Side-chain changes in a minibinder for a YdhG-like protein

The target is a YdhG-like domain-containing protein from Bacillota.

Target sequence: MSPIEEYIKNAPKNQQEMLNSMYYLLKNELCDANEKISYGMPTFYLDENIVHFAGMKNHLGFYPTPGPIAEFSIQLKDYKTSKGAIQFPYDQKLPEDLIKSIITFRKQEILNGKSSD

Starting minibinder: MKLTKKERKKYEKIALKRFKKEAKKYGLTKDVYEEAKYAFKNYLKLYGVEESEKVIDDTVRGQKDLEQ

Co-folded model of the target and the binder:
Amino acid sequence: MSPIEEYIKNAPKNQQEMLNSMYYLLKNELCDANEKISYGMPTFYLDENIVHFAGMKNHLGFYPTPGPIAEFSIQLKDYKTSKGAIQFPYDQKLPEDLIKSIITFRKQEILNGKSSD
Amino acid sequence: MKLTKKERKKYEKIALKRFKKEAKKYGLTKDVYEEAKYAFKNYLKLYGVEESEKVIDDTVRGQKDLEQ
């Protein structure tokens, strides 16, 4: 069992659906990445950390780092964001196409050596 | 090392106080602190006090850097 699967299994029941949705979305989009817990959070990484996510009380926190958030600021206007994090409330569906776009951009950042990890 | 339930709760409180001290030191805003604390408490529950204390600084610094 991966450390992320263990994390989700021990998360509050009301969070597990969205955590699993994010996990399998990331696992599919980052199929060659490894999995760990870093900063207390599920993390996908290779040579460096790619993205993090975590179950918070009322939202899933997604941490694609600052570059993607700046790039997608217009598409993210209806979500609460910080410099490096996006909040996805549990009472809404994940915007899967937007998340895939963010992950694609993040992968290009890492390929081009433009990471602020 | 085997700890009693009372000893475990004592050391969990100490770890949380150290976490709060580090969060204050690094200037986490209130909202970021509350999220980081929530995540750290889950880490404590899953991995125990000894492992969790090893990662307090990295966790607080990471949350500062990721959020602020």

All structures and binding effects here are computed predictions, not experimental measurements.

What would you expect the binder change E35H to do to binding? Prediction: probably weaken it. In the starting design, our first incumbent, E35 on helix 2 rests against target M56 and hydrogen bonds to target H59 and Q87. With histidine, the binder has no reliable modelled position, perhaps because the ring cannot reproduce glutamate's bonding geometry.

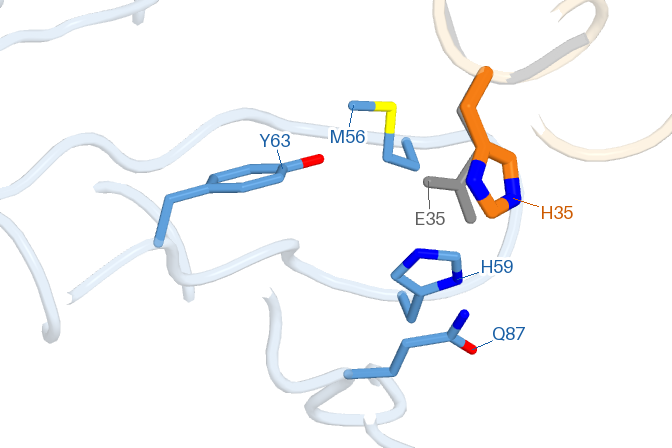
E35H, with the old side chain in gray, the new one in orange, and target M56, H59, Y63 and Q87 in blue. Only one of the repeated predictions is pictured each time, with dashes for its possible hydrogen bonds; the text goes by what most predictions agree on, which may be fewer bonds.

What is your call on E35A: keep, cut or indifferent? Prediction: cut, as modelled binding worsens. Alanine cannot make glutamate's side-chain hydrogen bonds, and the binder's placement again becomes uncertain. Since a small residue also loses, crowding alone seems an unlikely explanation.

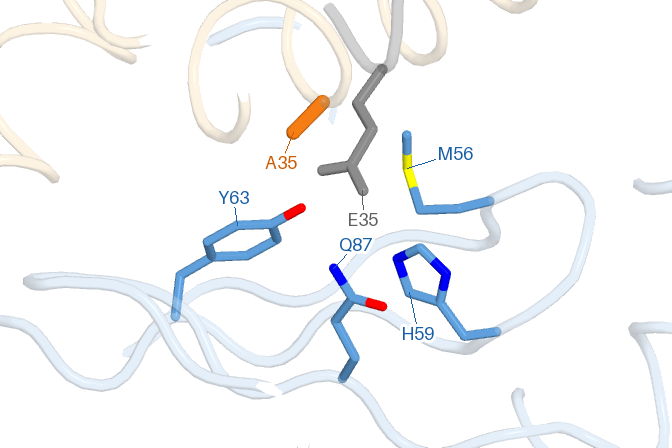
E35A beside target M56, H59, Y63 and Q87.

Is L46D likely to strengthen binding? Prediction: no, it probably weakens it greatly. L46, on binder helix 2, lies against target E6 and Y7, while the variant yields no dependable complex. Aspartate removes nonpolar surface and would put a negative charge near target E6, either of which could hurt.

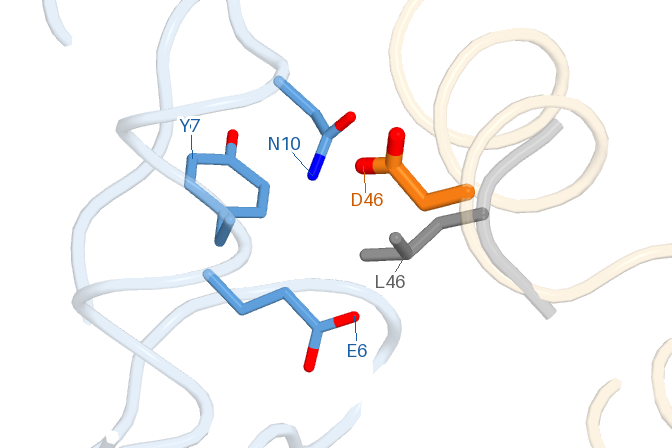
L46D laid onto the earlier design's pose, with target E6, Y7 and N10.

How would you expect T59L to affect binding, if at all? Prediction: probably very little, so the incumbent stays. On binder helix 3, leucine leans on target Y39 as threonine does. Binder D58 gains a hydrogen bond to that tyrosine's backbone and binder L66 reaches target M41, but helix 2 gives up contacts with target I37 and E6, possibly an even trade.

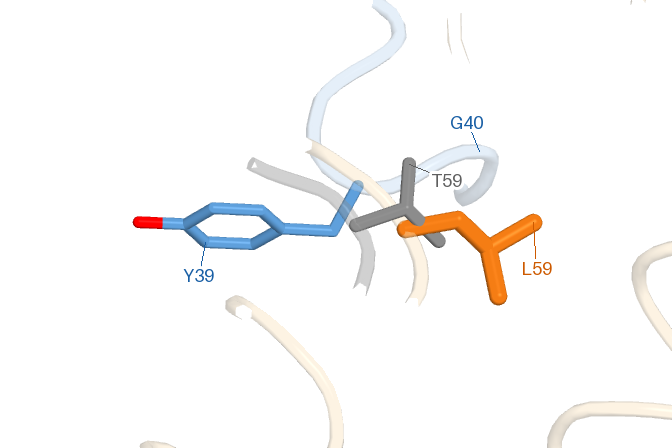
T59L beside target Y39 and G40.

Keep, cut or indifferent on Y38K? Prediction: cut, with weaker binding expected. Y38, on binder helix 2, hydrogen bonds to target Q15 and sits against target M56 and K57. The lysine variant cannot be placed with confidence, suggesting that a flexible, charged chain is a poor substitute for the ring and its hydroxyl.

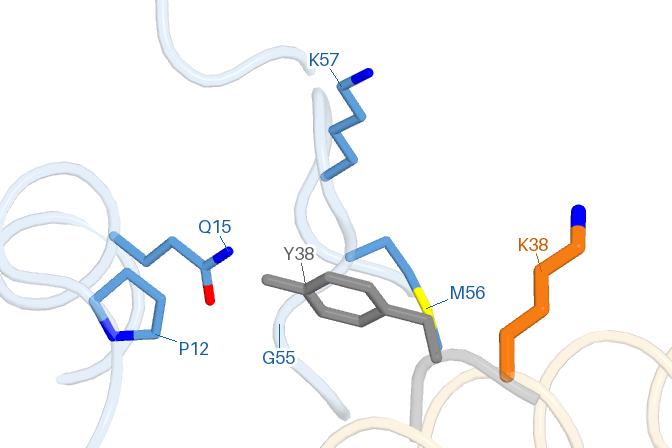
Y38K among target P12, Q15, G55, M56 and K57.

Is T59N likely to tighten binding? Prediction: no, it is probably neutral, and threonine stays. Asparagine preserves the contact with target Y39 and adds a hydrogen bond to the backbone of target G40, while binder Y43 loses touch with target I37. A new hydrogen bond may gain little when it replaces one to water.

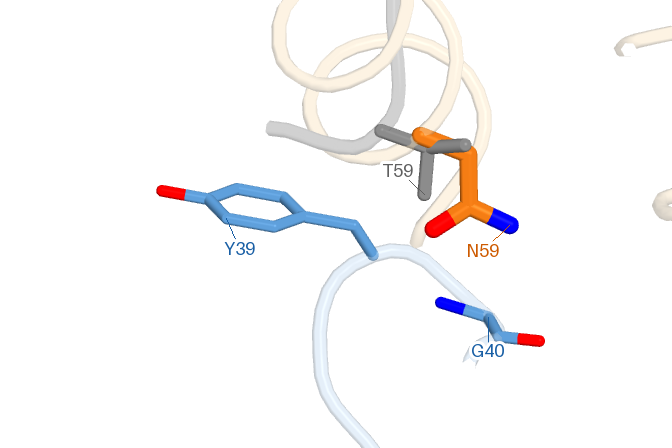
T59N next to target Y39 and G40.

What should L66Y do to binding strength? Prediction: probably lower it. Near the end of binder helix 3, L66 nestles among target Y39, H52 and Y63, and its backbone hydrogen bonds to that of target G84. No trustworthy arrangement emerges with tyrosine, which may be too large or polar for this space.

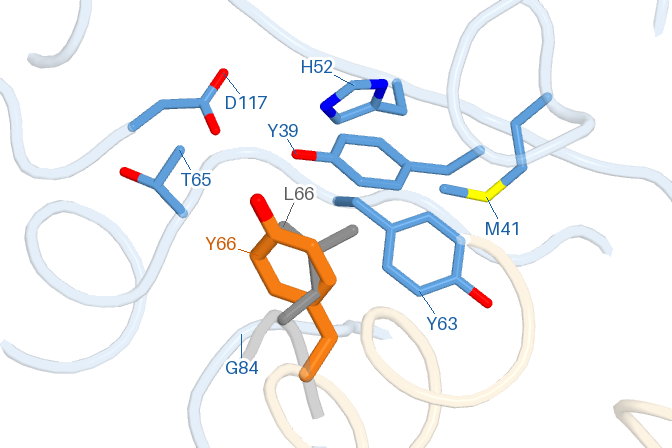
L66Y with target residues including Y39, H52, Y63 and G84.

Would you keep D58W, cut it or be indifferent? Prediction: cut, since computed binding worsens. D58, on binder helix 3, only grazes target Y39. Tryptophan offers more surface, yet it leaves the binding mode unresolved, so there are no new contacts to explain the loss.

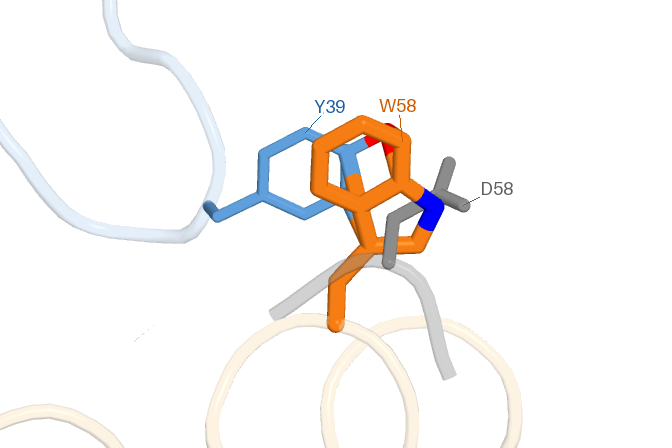
D58W beside target Y39.

Should T59V strengthen binding? Prediction: no, it probably stays about level, and the incumbent stands. Valine swaps threonine's hydroxyl for a methyl and still meets target Y39, although binder L66 no longer does. Taken together, the trials at this position suggest that it tolerates both polar and nonpolar side chains.

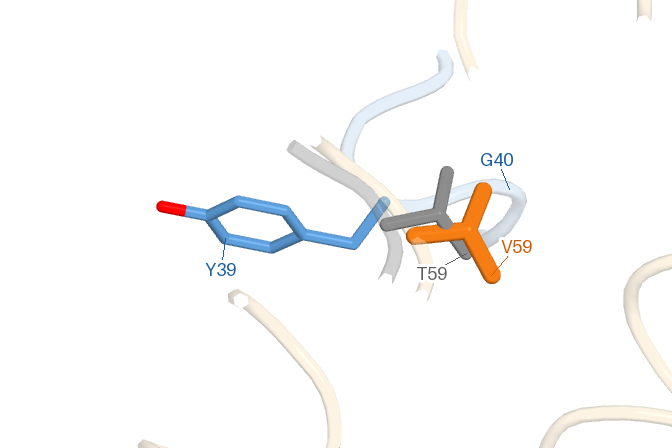
T59V with target Y39 and G40.

What effect would you expect from Y38M? Prediction: probably much weaker binding. Methionine cannot reproduce tyrosine's hydroxyl bond to target Q15 or its flat face against target M56 and K57, and no convincing complex results. With lysine also losing here, the ring, the hydroxyl or both appear to matter.

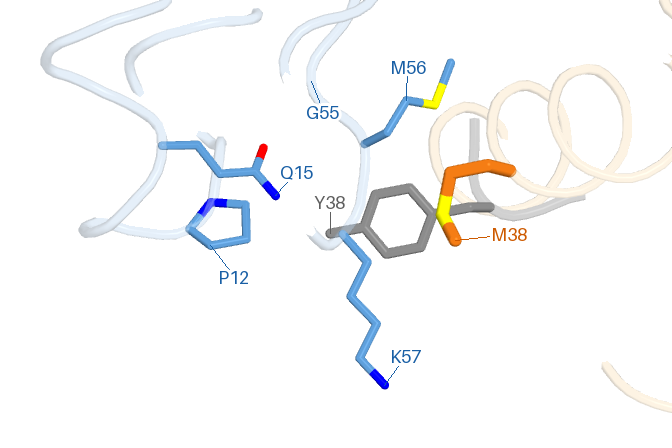
Y38M among target P12, Q15, G55, M56 and K57.

Your call on Q63W: keep, cut or indifferent? Prediction: keep, as modelled binding improves greatly, making this the new incumbent. Q63, on binder helix 3, merely brushes target Y39, M41 and Y63. Tryptophan presses against target M41, M56 and Y63 and hydrogen bonds to the backbone of target Y39. Its broad ring system plausibly fills an underused nonpolar space, where pliable methionines can mould around it, while its NH supplies a hydrogen bond donor.

Elsewhere, binder E35 now touches and hydrogen bonds to target Y63, and binder Y38 reaches target G55. The gain comes even though binder Y43 loses target I37, and binder L66 loses both its contact with target Y39 and its backbone bond to target G84.

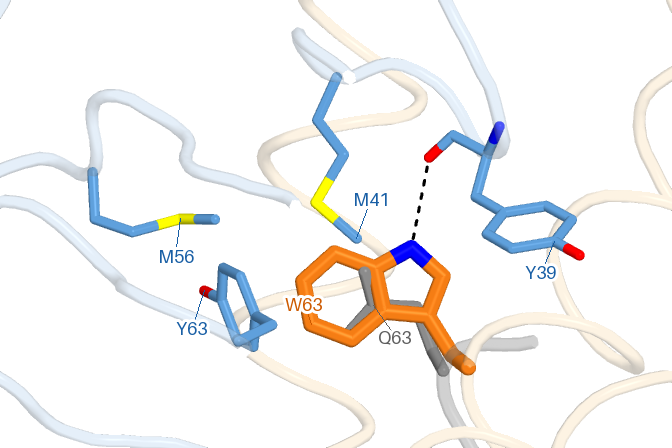
Q63W among target Y39, M41, M56 and Y63.

Is G62Q likely to improve binding? Prediction: no, it probably weakens it sharply. G62, on binder helix 3, hardly reaches target Y39, whereas glutamine lies against it. Binder Y47 also gains contact with target I37, but binder E35 stops packing against target Y63, and binder E67 loses hydrogen bonds to target S82 and the backbone of target K83. Added bulk here may disturb the fit elsewhere.

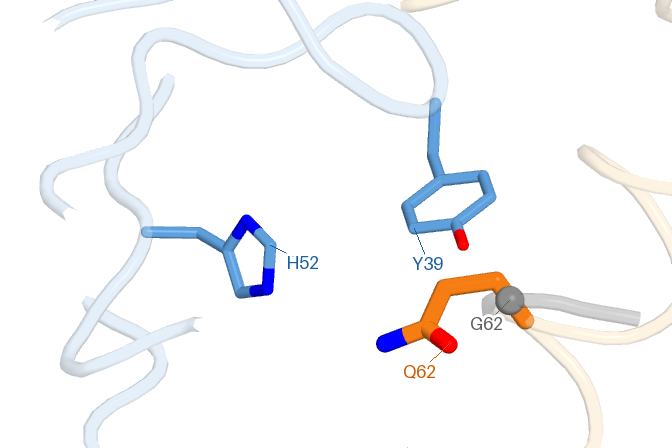
G62Q beside target Y39 and H52.

What do you expect Q68V to do to binding? Prediction: probably weaken it. The binder's last residue, Q68, sits in a loop and skims target P66. Valine instead settles on target Y63, with a backbone hydrogen bond to target S82, and the whole binder shifts. Binder D65 and L66 pick up target Y39, but binder E35 lets go of target Y63 and binder Y38 leaves target G55. The rearrangement seems to cost more than it gains.

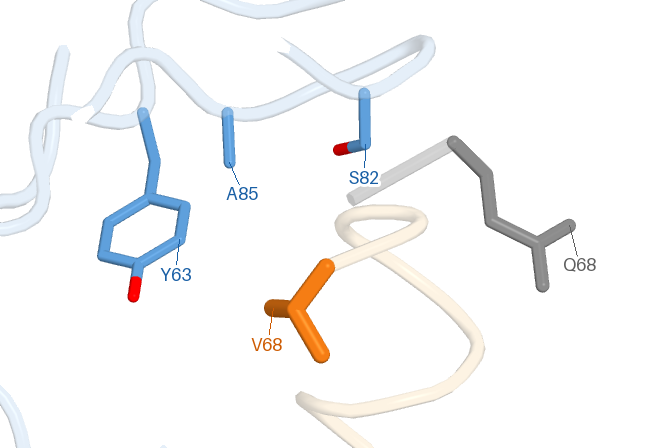
Q68V with target Y63, S82 and A85, showing the old binder laid onto the new pose.

Keep, cut or indifferent for G62I? Prediction: cut, with far weaker binding expected. Isoleucine makes fuller contact with target Y39 than glycine does, and binder Y43 and L46 gain target I37 and Y7, respectively. However, binder E35 and E67 suffer the same losses as with G62Q. That shared pattern points to size, more than polarity, as the likely problem.

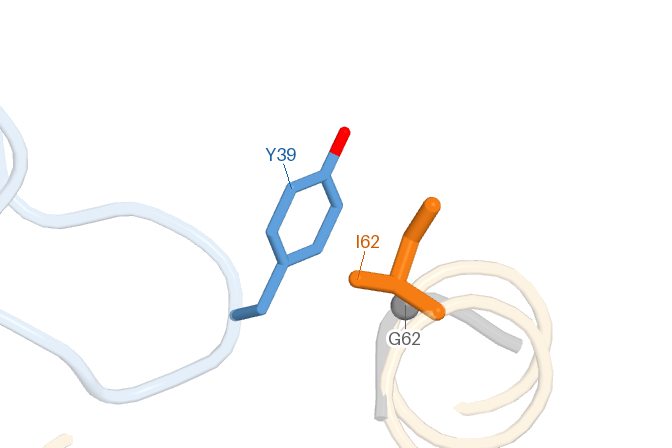
G62I beside target Y39.

Is D58K likely to strengthen binding? Prediction: yes, probably, and it joins W63 in the incumbent. Lysine lies against target Y39, which aspartate scarcely reaches. Binder Y43 and L46 gain target I37 and Y7, while binder E35 and E67 lose packing against target Y63 and K83, respectively. A slender, flexible, positive chain may suit the ring of target Y39 better than a short acid or a bulky tryptophan, though D58W was tried on a different incumbent.

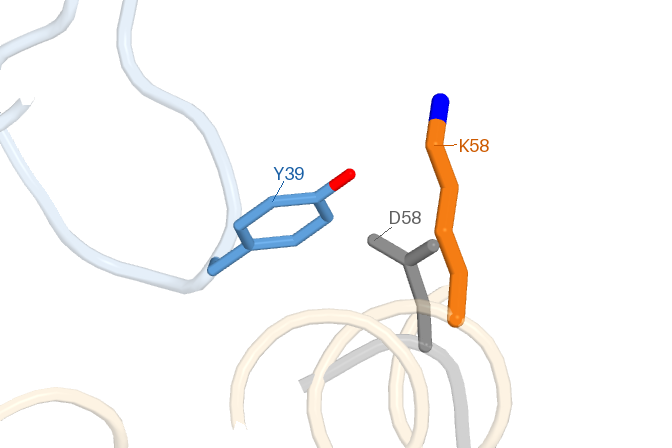
D58K next to target Y39.

How would you expect binding to respond to E67L? Prediction: it probably strengthens, and the change is carried forward. In the incumbent, E67 at the end of helix 3 makes only glancing contact with target K83. Leucine tucks against target Y63, G84 and A85, plausibly replacing an underused charge with useful nonpolar surface. Binder E35 regains packing against target Y63 and binder L66 returns to target Y39, although E35 loses its hydrogen bond to target H59 and binder Y38 loses target G55.

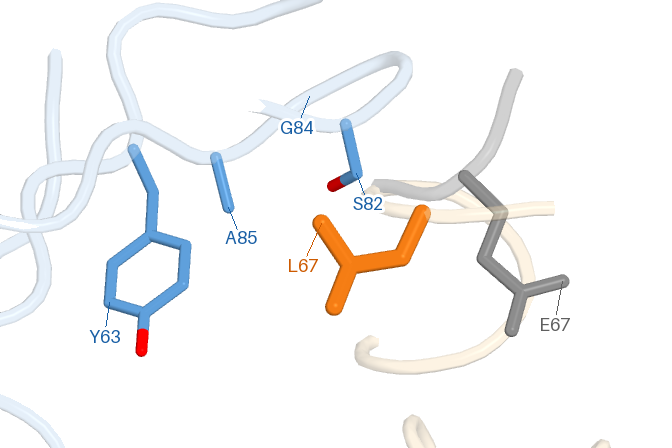
E67L among target Y63, S82, G84 and A85.

What is the call on E35Y: keep, cut or indifferent? Prediction: cut, as computed binding is far worse. Glutamate touches target M56 and Y63 and hydrogen bonds to the latter. Tyrosine retains target M56, meets target H59 and bonds to target Q87, but gives up target Y63. That exchange does not obviously explain so large a drop, though the histidine and alanine results also suggest that glutamate's charge or shape matters.

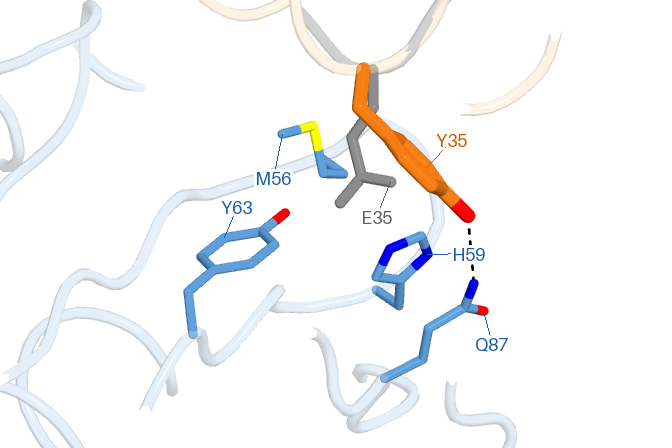
E35Y beside target M56, H59, Y63 and Q87.

The best design of the series combines Q63W, D58K and E67L. It is predicted to bind far better than the start, with a confidently modelled interface.

Final sequence: MKLTKKERKKYEKIALKRFKKEAKKYGLTKDVYEEAKYAFKNYLKLYGVEESEKVIDKTVRGWKDLLQ

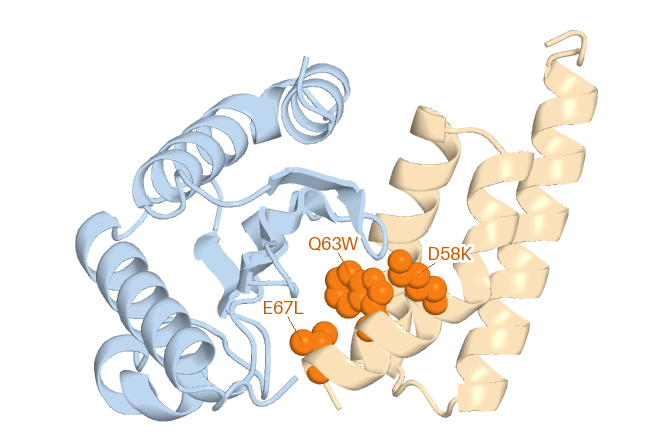
The final complex, with the target in pale blue, the binder in pale orange, and the changed side chains K58, W63 and L67 as orange spheres.

So what does this target want? On binder helix 3, the predictions most strongly favor tryptophan at 63, covering target M41, M56 and Y63 while bonding to the backbone of target Y39. They also favor lysine at 58 along target Y39, leucine at 66 against target Y39 and H52, and leucine at 67 against target Y63, G84 and A85. Binder position 59 accepts threonine, leucine, asparagine or valine about equally.

On binder helix 2, they favor glutamate at 35 beside target M56 and Y63, tyrosine at 38 spanning target Q15, M56 and K57, and leucine at 46 against target Y7 and N10. Binder A39, Y43 and Y47 cover the patch at target I37 and G40, though no trial varies them.

The predictions argue against replacing binder E35 or Y38, putting aspartate at 46, tryptophan at 58, tyrosine at 66 or valine at 68, and adding bulk at G62. They favor extra packing where the rest of the interface appears able to accommodate it.